# A nanobody against flagellar protein FliT

The target is flagellar protein FliT from Betaproteobacteria: MNSFEIITIYEAILATTGQMLKAVQSADWENLIVLERECGRLTKILIINDESKMLSGELRQRKVEIIRQILADDAEIRTLTQPWMVQLQNILSNTVTNVGYFRHRTRQ

The starting nanobody, numbered sequentially along its chain: EVQLVESGGGLVQAGGSLRLSCVASGITLNTKYMAWYRQPPGNERDWVATIGLRSTHYADSVKGRFTVSRDNAKNTLYLQMNSLEPEDTATYYCWDLIRQIWGQGTLVTVSS

Every structure and outcome we discuss is a computational prediction, judged at the interface, and none is measured.

## Y33L/G52S/I98L

We begin with three changes to the binder. Y33 in CDR1 rests on the target's T8 and A12, G52 in CDR2 grazes T8, and I98 in CDR3 meets the target's L42.

With these changes, the binder's predicted hold loosens sharply, and no reliable binding arrangement emerges. Losing the broad tyrosine ring could be responsible, but we cannot separate the three effects. The starting design remains the parent, our best so far.

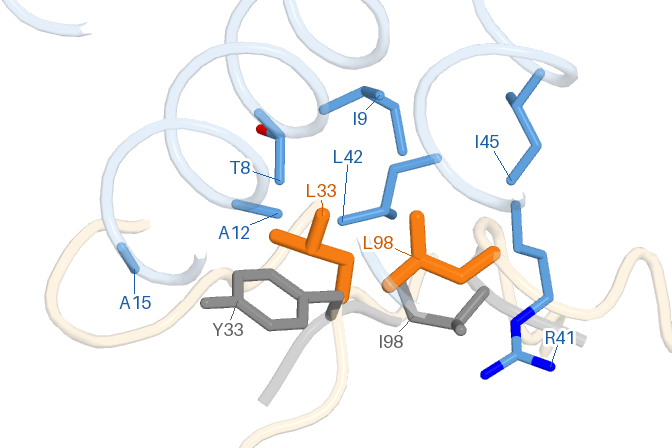
I98L and Y33L overlaid on the parent's pose near target T8, A12 and L42, with old side chains gray, new ones orange and target residues blue. The close-ups each come from a single predicted structure, whose polar contacts are dashed; some don't hold up in repeat predictions, and the text doesn't count them.

## Y33S/H57S

This trial puts serine in place of both Y33 and CDR2's H57, which leans against the target's F4.

The pair likely disfavors complex formation strongly, leaving the binder's placement uncertain. Serine is probably too small to cover the surface either ring covers.

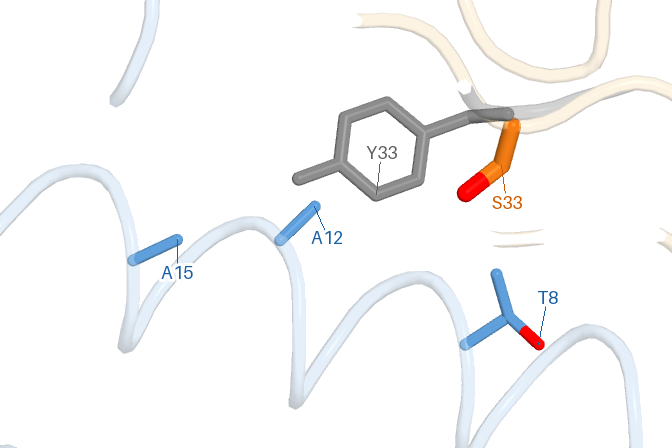
Y33S overlaid on the parent's pose near target T8, A12 and A15.

## L97I

In CDR3, L97 lies against the target's helical residues E5, T8 and I9. Isoleucine is the same size but branches nearer the backbone.

Adding L97I should make binding tighter, and this becomes the parent. I97 keeps the same neighbors, while contacts shift elsewhere. The binder's T50 trades target T8 for F4, and W47 leaves target N2. The hydrogen bond to target E11 passes from S55 to the backbone of L53. The new branching may seat the binder a little differently.

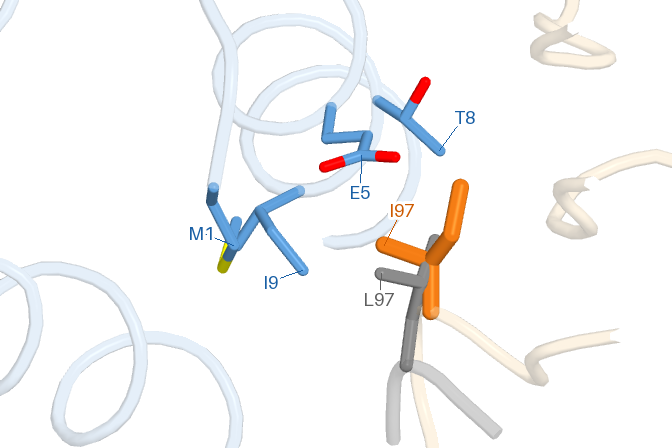
L97I beside target E5, T8 and I9.

## T50D

Now take T50 in CDR2, which touches the target's F4 and E5, and make it aspartate.

With T50D, the modelled grip weakens drastically and no dependable complex forms. A negative charge between a phenyl ring and a glutamate probably suffers both burial and repulsion.

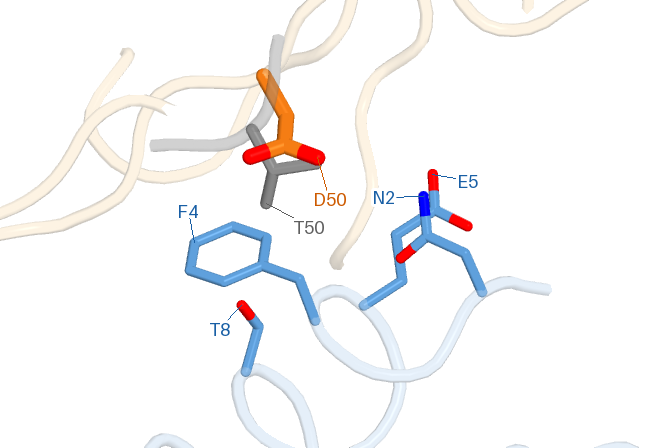
T50D near target F4, E5 and T8.

## Y33F/L53F/Q100N

Here the binder's Y33 loses its hydroxyl beside target T8 and A12. L53, touching and backbone-bonded to target E11, becomes aromatic, and CDR3's Q100, against target I45, gets shorter.

Together these likely disfavor association severely, and the binder finds no convincing position. The changes look mild, and the contacts do not tell us which one matters.

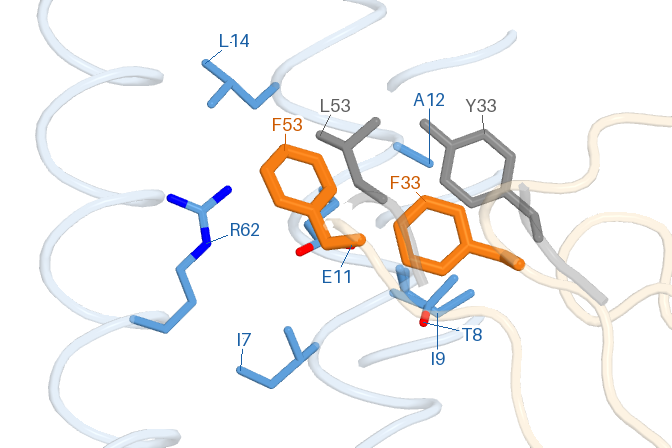
Y33F and L53F overlaid on the parent's pose near target T8, E11 and A12.

## W95R/I97L/R99I

This trial stays within CDR3. W95 covers the target's M1 and E5, I97 meets E5, T8 and I9, and R99 just brushes target R41.

These changes should make binding far weaker, with no trustworthy arrangement predicted. Returning to leucine undoes an earlier gain, and arginine, though opposite in charge to target E5, may poorly replace a broad indole ring.

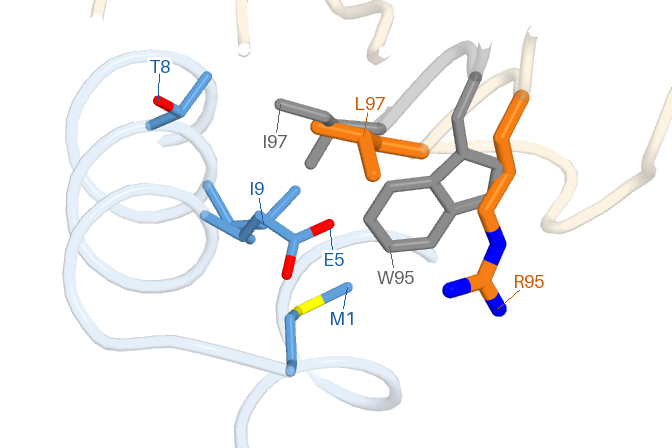
I97L and W95R near target M1, E5, T8 and I9.

## I51A/W95L

Next we shrink two binder residues: I51 in CDR2, only glancing off target T8, and W95, over target M1 and E5.

The predicted hold loosens greatly, and the binding mode is unresolved. Leucine has neither tryptophan's area nor its hydrogen-bond donor, while alanine might leave CDR2 less well supported.

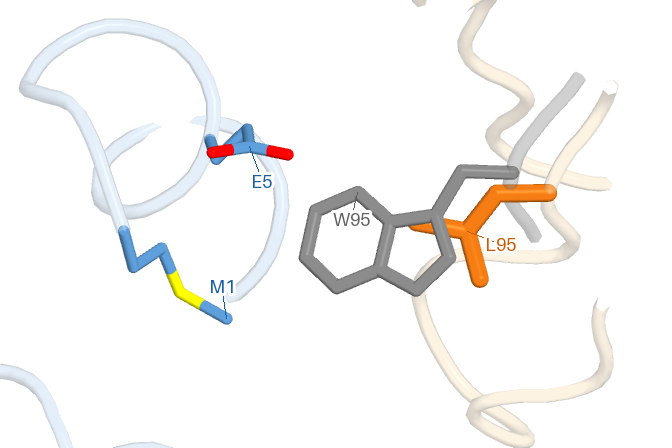
W95L near target M1 and E5.

## Y33D/I51P/R54M

The binder's Y33 sits on target T8 and A12, and I51 skims T8. R54 in CDR2 lies against the target's R62, positive beside positive.

This combination likely disfavors the complex heavily, and no clear placement survives. Any relief of repulsion may be swamped by replacing the ring with a charge, or by proline distorting the backbone.

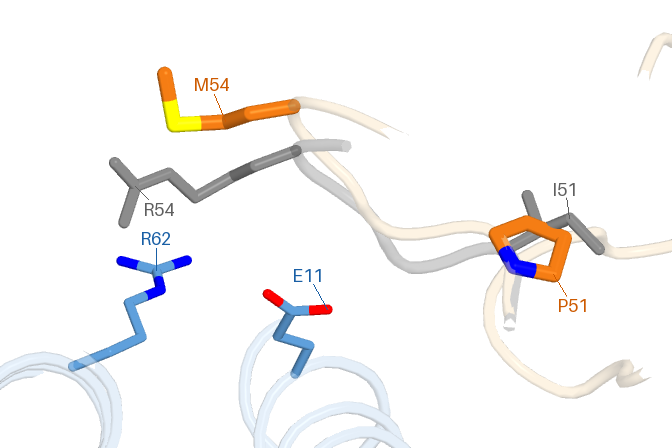
R54M and I51P overlaid on the parent's pose near target E11 and R62.

## L53E/R54H/Q100G

Now we change the binder's L53 at target E11, R54 at target R62, and Q100 at target I45.

Adding this set should weaken binding greatly, and the model cannot place the binder with confidence. Glycine removes the side chain that meets I45, which is one possible cause among three.

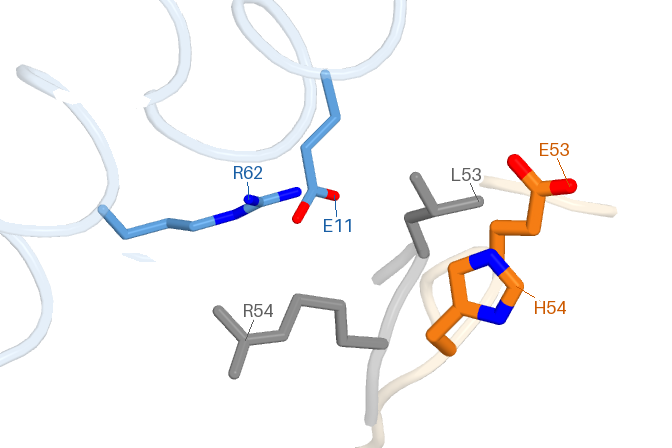
L53E and R54H overlaid on the parent's pose near target E11 and R62.

## Q100E

This time the binder's Q100 changes alone, keeping its shape beside target I45 but acquiring a charge.

With Q100E, the computed hold slackens dramatically and no credible complex appears. Since shape is preserved, the likely trouble is a carboxylate against a hydrophobic patch, or loss of the amide donor.

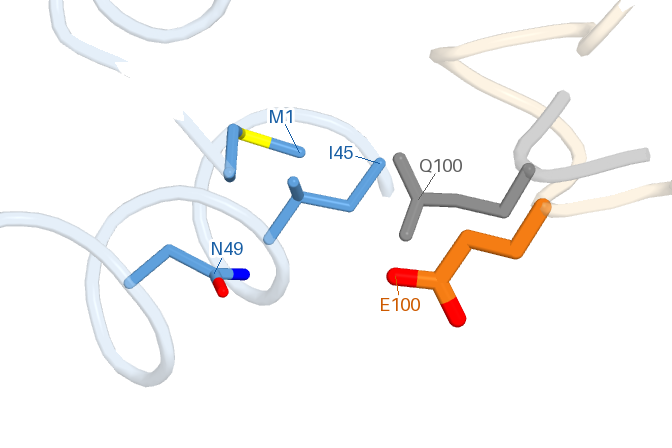
Q100E near target M1, I45 and N49.

## L53E/H57W

The binder's L53, at target E11, again becomes glutamate, while H57, against target F4, grows into tryptophan.

The pair likely favors complex formation, and we carry both forward. E53 keeps its contact and backbone bond with E11, W57 stays on F4, and the binder's Y33 now reaches E11 too. A larger ring plausibly covers F4 better, though neither change is isolated. A backbone bond needs no particular side chain, which may explain why glutamate is tolerated here.

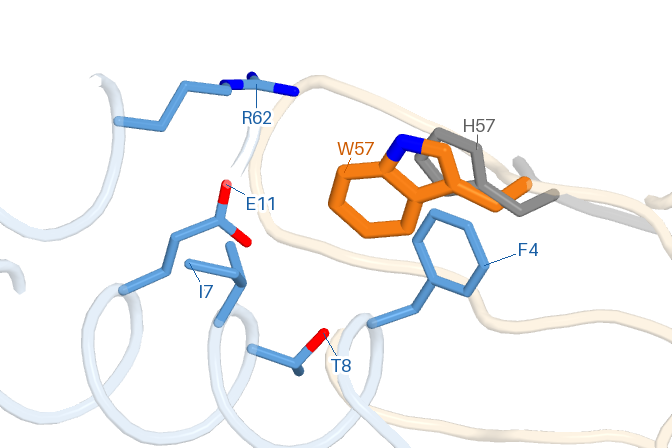
H57W beside target F4, I7, T8 and E11.

## G52Y/W95I

The binder's G52 lightly touches target T8 and E11, and W95 lies over target M1 and E5. One grows and the other shrinks.

These changes should make binding much weaker, leaving no reliable docked structure. Tyrosine may not fit where glycine approaches the helix, and isoleucine gives up the indole.

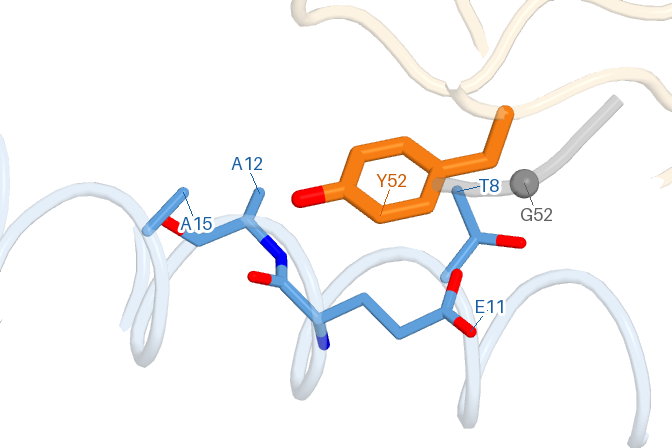
G52Y overlaid on the parent's pose near target T8, E11 and A12.

## S55E/W57F

In CDR2, S55 makes only slight contact with target R62, while W57 rests on target F4.

With S55E/W57F, the predicted hold loosens. E55 does form a salt bridge with R62, and F57 still meets F4, but the binder's Y33 loses target E11 and I97 loses target T8. An exposed salt bridge may be too little to offset poorer packing.

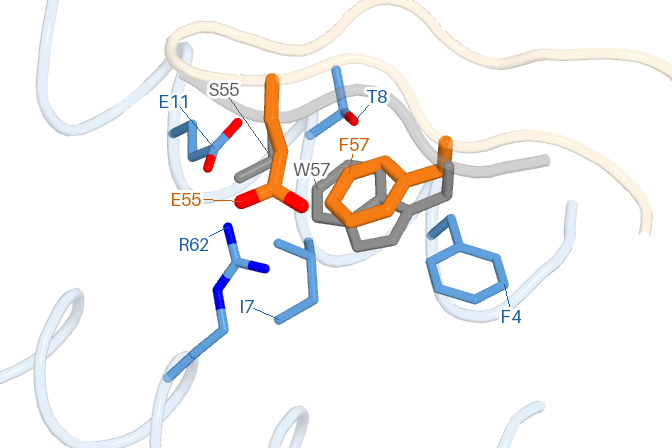
W57F and S55E near target F4, E11 and R62.

## W57Y/I97L

Here the binder's W57, on target F4, becomes tyrosine, and I97, on target E5, T8 and I9, returns to leucine.

This likely disfavors complex formation. Y57 adds contact with target I7 and a hydrogen bond to E11. However, the binder's T50 moves from F4 to T8, W47 regains target N2, and S55 takes the E11 bond back from E53. That resembles the starting arrangement, suggesting that position 97 steers how the binder sits.

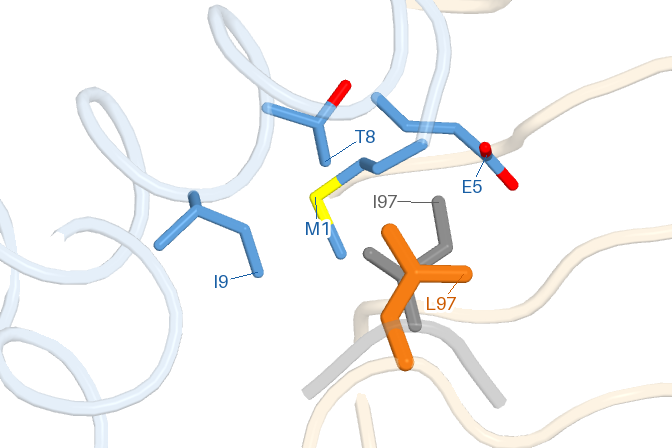
I97L beside target E5, T8 and I9.

## K32N/I97L/Q100G

K32 in CDR1 has no lasting contact with the target. The binder's I97 meets target E5, T8 and I9, and Q100 meets I45.

Adding these changes should make binding far weaker, and the binder's position becomes indeterminate. Leucine 97 has allowed a defined complex before, so suspicion also falls on the missing side chain at 100, although K32N is not cleared.

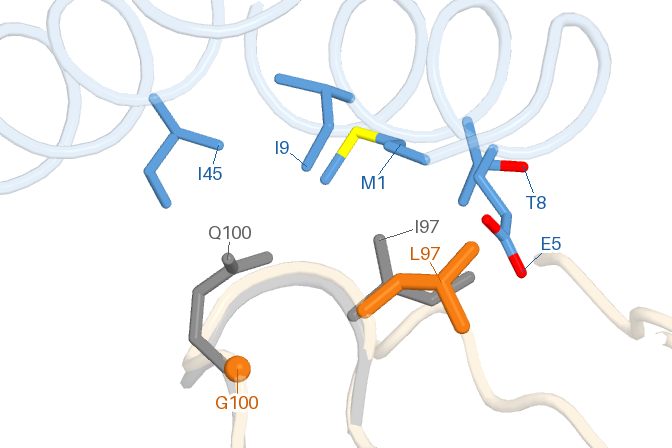
I97L and Q100G overlaid on the parent's pose near target E5, T8, I9 and I45.

## T31L/T50N/I51V

T31 in CDR1 makes no consistent target contact. The binder's T50 touches target F4 and E5, and I51 grazes T8.

With this trio, the predicted hold tightens, giving us a new parent. N50 keeps F4 and hydrogen-bonds to T8 and the backbone of E5. The binder's W95 swaps packing against E5 for a hydrogen bond, while Y33 loses target E11. L31 and V51 add no contacts. The neutral amide, able to donate bonds where aspartate cannot, is the plausible contributor, but it is not tested alone.

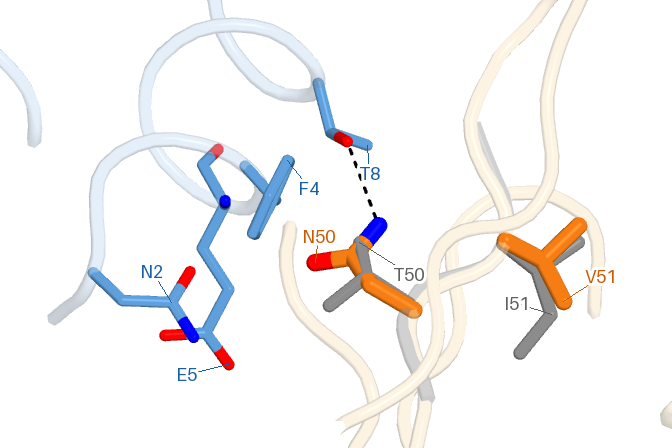
T50N and I51V near target F4, E5 and T8.

## N50T/E53L/W57H

Now three binder positions revert: N50 at target F4, E5 and T8, E53 at target E11, and W57 at target F4.

The reversal likely disfavors association. T50 bonds to E5 but not T8, and the binder's W95 exchanges its hydrogen bond for packing against M1 and E5. L53 and H57 keep the same partners. Since L31 and V51 remain, the three replaced residues appear valuable as a group.

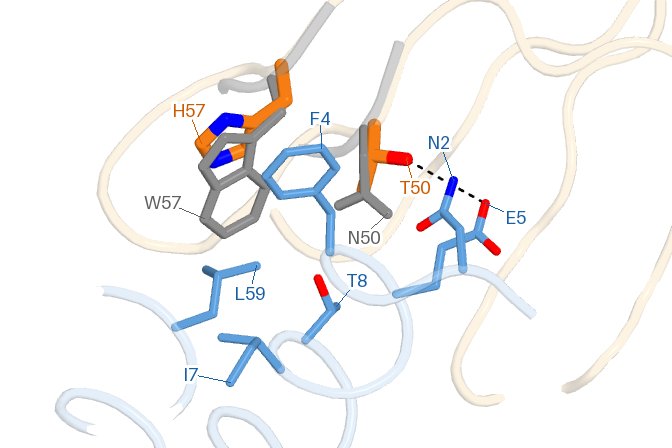
N50T and W57H near target F4, E5 and T8.

## Y33L/G52S

We revisit the binder's Y33, on target T8 and A12, and G52, skimming T8 and E11, this time leaving I98 alone.

The pair should make binding much weaker, again without a dependable structure. So I98L is not needed for such a loss. The missing ring, crowding at 52, or both may be responsible.

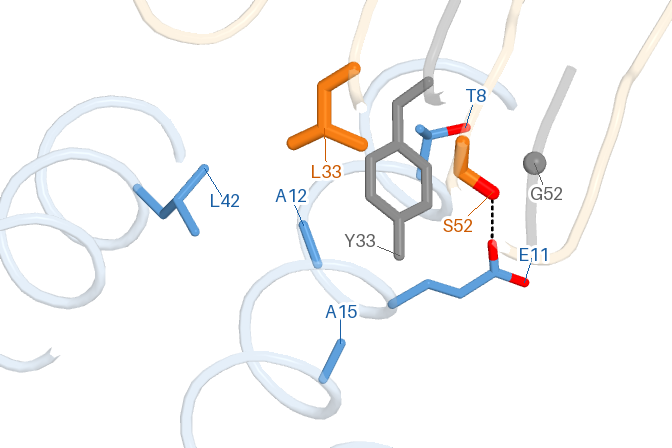
Y33L and G52S overlaid on the parent's pose near target T8, E11 and A12.

## N50V/R54E/Q100Y

The binder's N50 touches target F4 and bonds to E5 and T8. R54 faces target R62, and Q100 meets target I45.

With these changes, the modelled hold loosens. Y100 keeps I45, reaches target M1 and bonds to target N49, while Y33 regains E11. But E54 drifts out of contact instead of pairing with R62, V50 cannot make the amide's bonds, W95 loses its E5 bond, and I97 leaves T8. Those losses probably outweigh the gains.

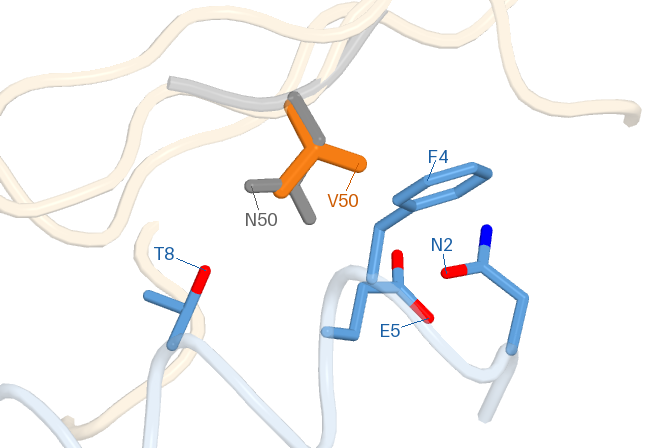
N50V near target F4, E5 and T8.

## What this target wants

The best design carries T31L/T50N/I51V/L53E/H57W/L97I. It is predicted to bind far better than the start, with a confidently modelled interface.

Its sequence is: EVQLVESGGGLVQAGGSLRLSCVASGITLNLKYMAWYRQPPGNERDWVANVGERSTWYADSVKGRFTVSRDNAKNTLYLQMNSLEPEDTATYYCWDIIRQIWGQGTLVTVSS

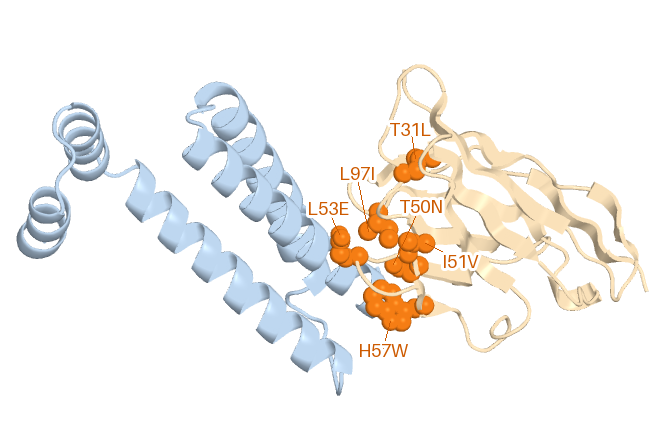
The final complex, with the target pale blue, the binder pale orange and side chains that differ from the start as orange spheres.

The predictions favor a binder that hugs the target's N-terminal helix. Target F4 is met by aromatic rings, framework W47 and preferably tryptophan at 57. Target E5 takes hydrogen bonds from framework Y37 and from W95, while a neutral asparagine at 50 links its backbone with T8. Isoleucine at 97, against E5, T8 and I9, is the one gain shown in isolation. The backbone at 53 bonds to target E11.

On the neighboring target helix, the binder's I98 covers L42 and bonds through its backbone to R41, and I45 appears to suit a sizeable, uncharged residue at 100. The models also favor keeping the binder's Y33, G52 and W95, though these are only ever replaced alongside other changes.

What the predictions most clearly discourage is negative charge at binder positions 50 and 100. Nor do they reward the variants offering complementary charge to target R62: an attractive new contact seems to count for little when the fit along the main helix suffers.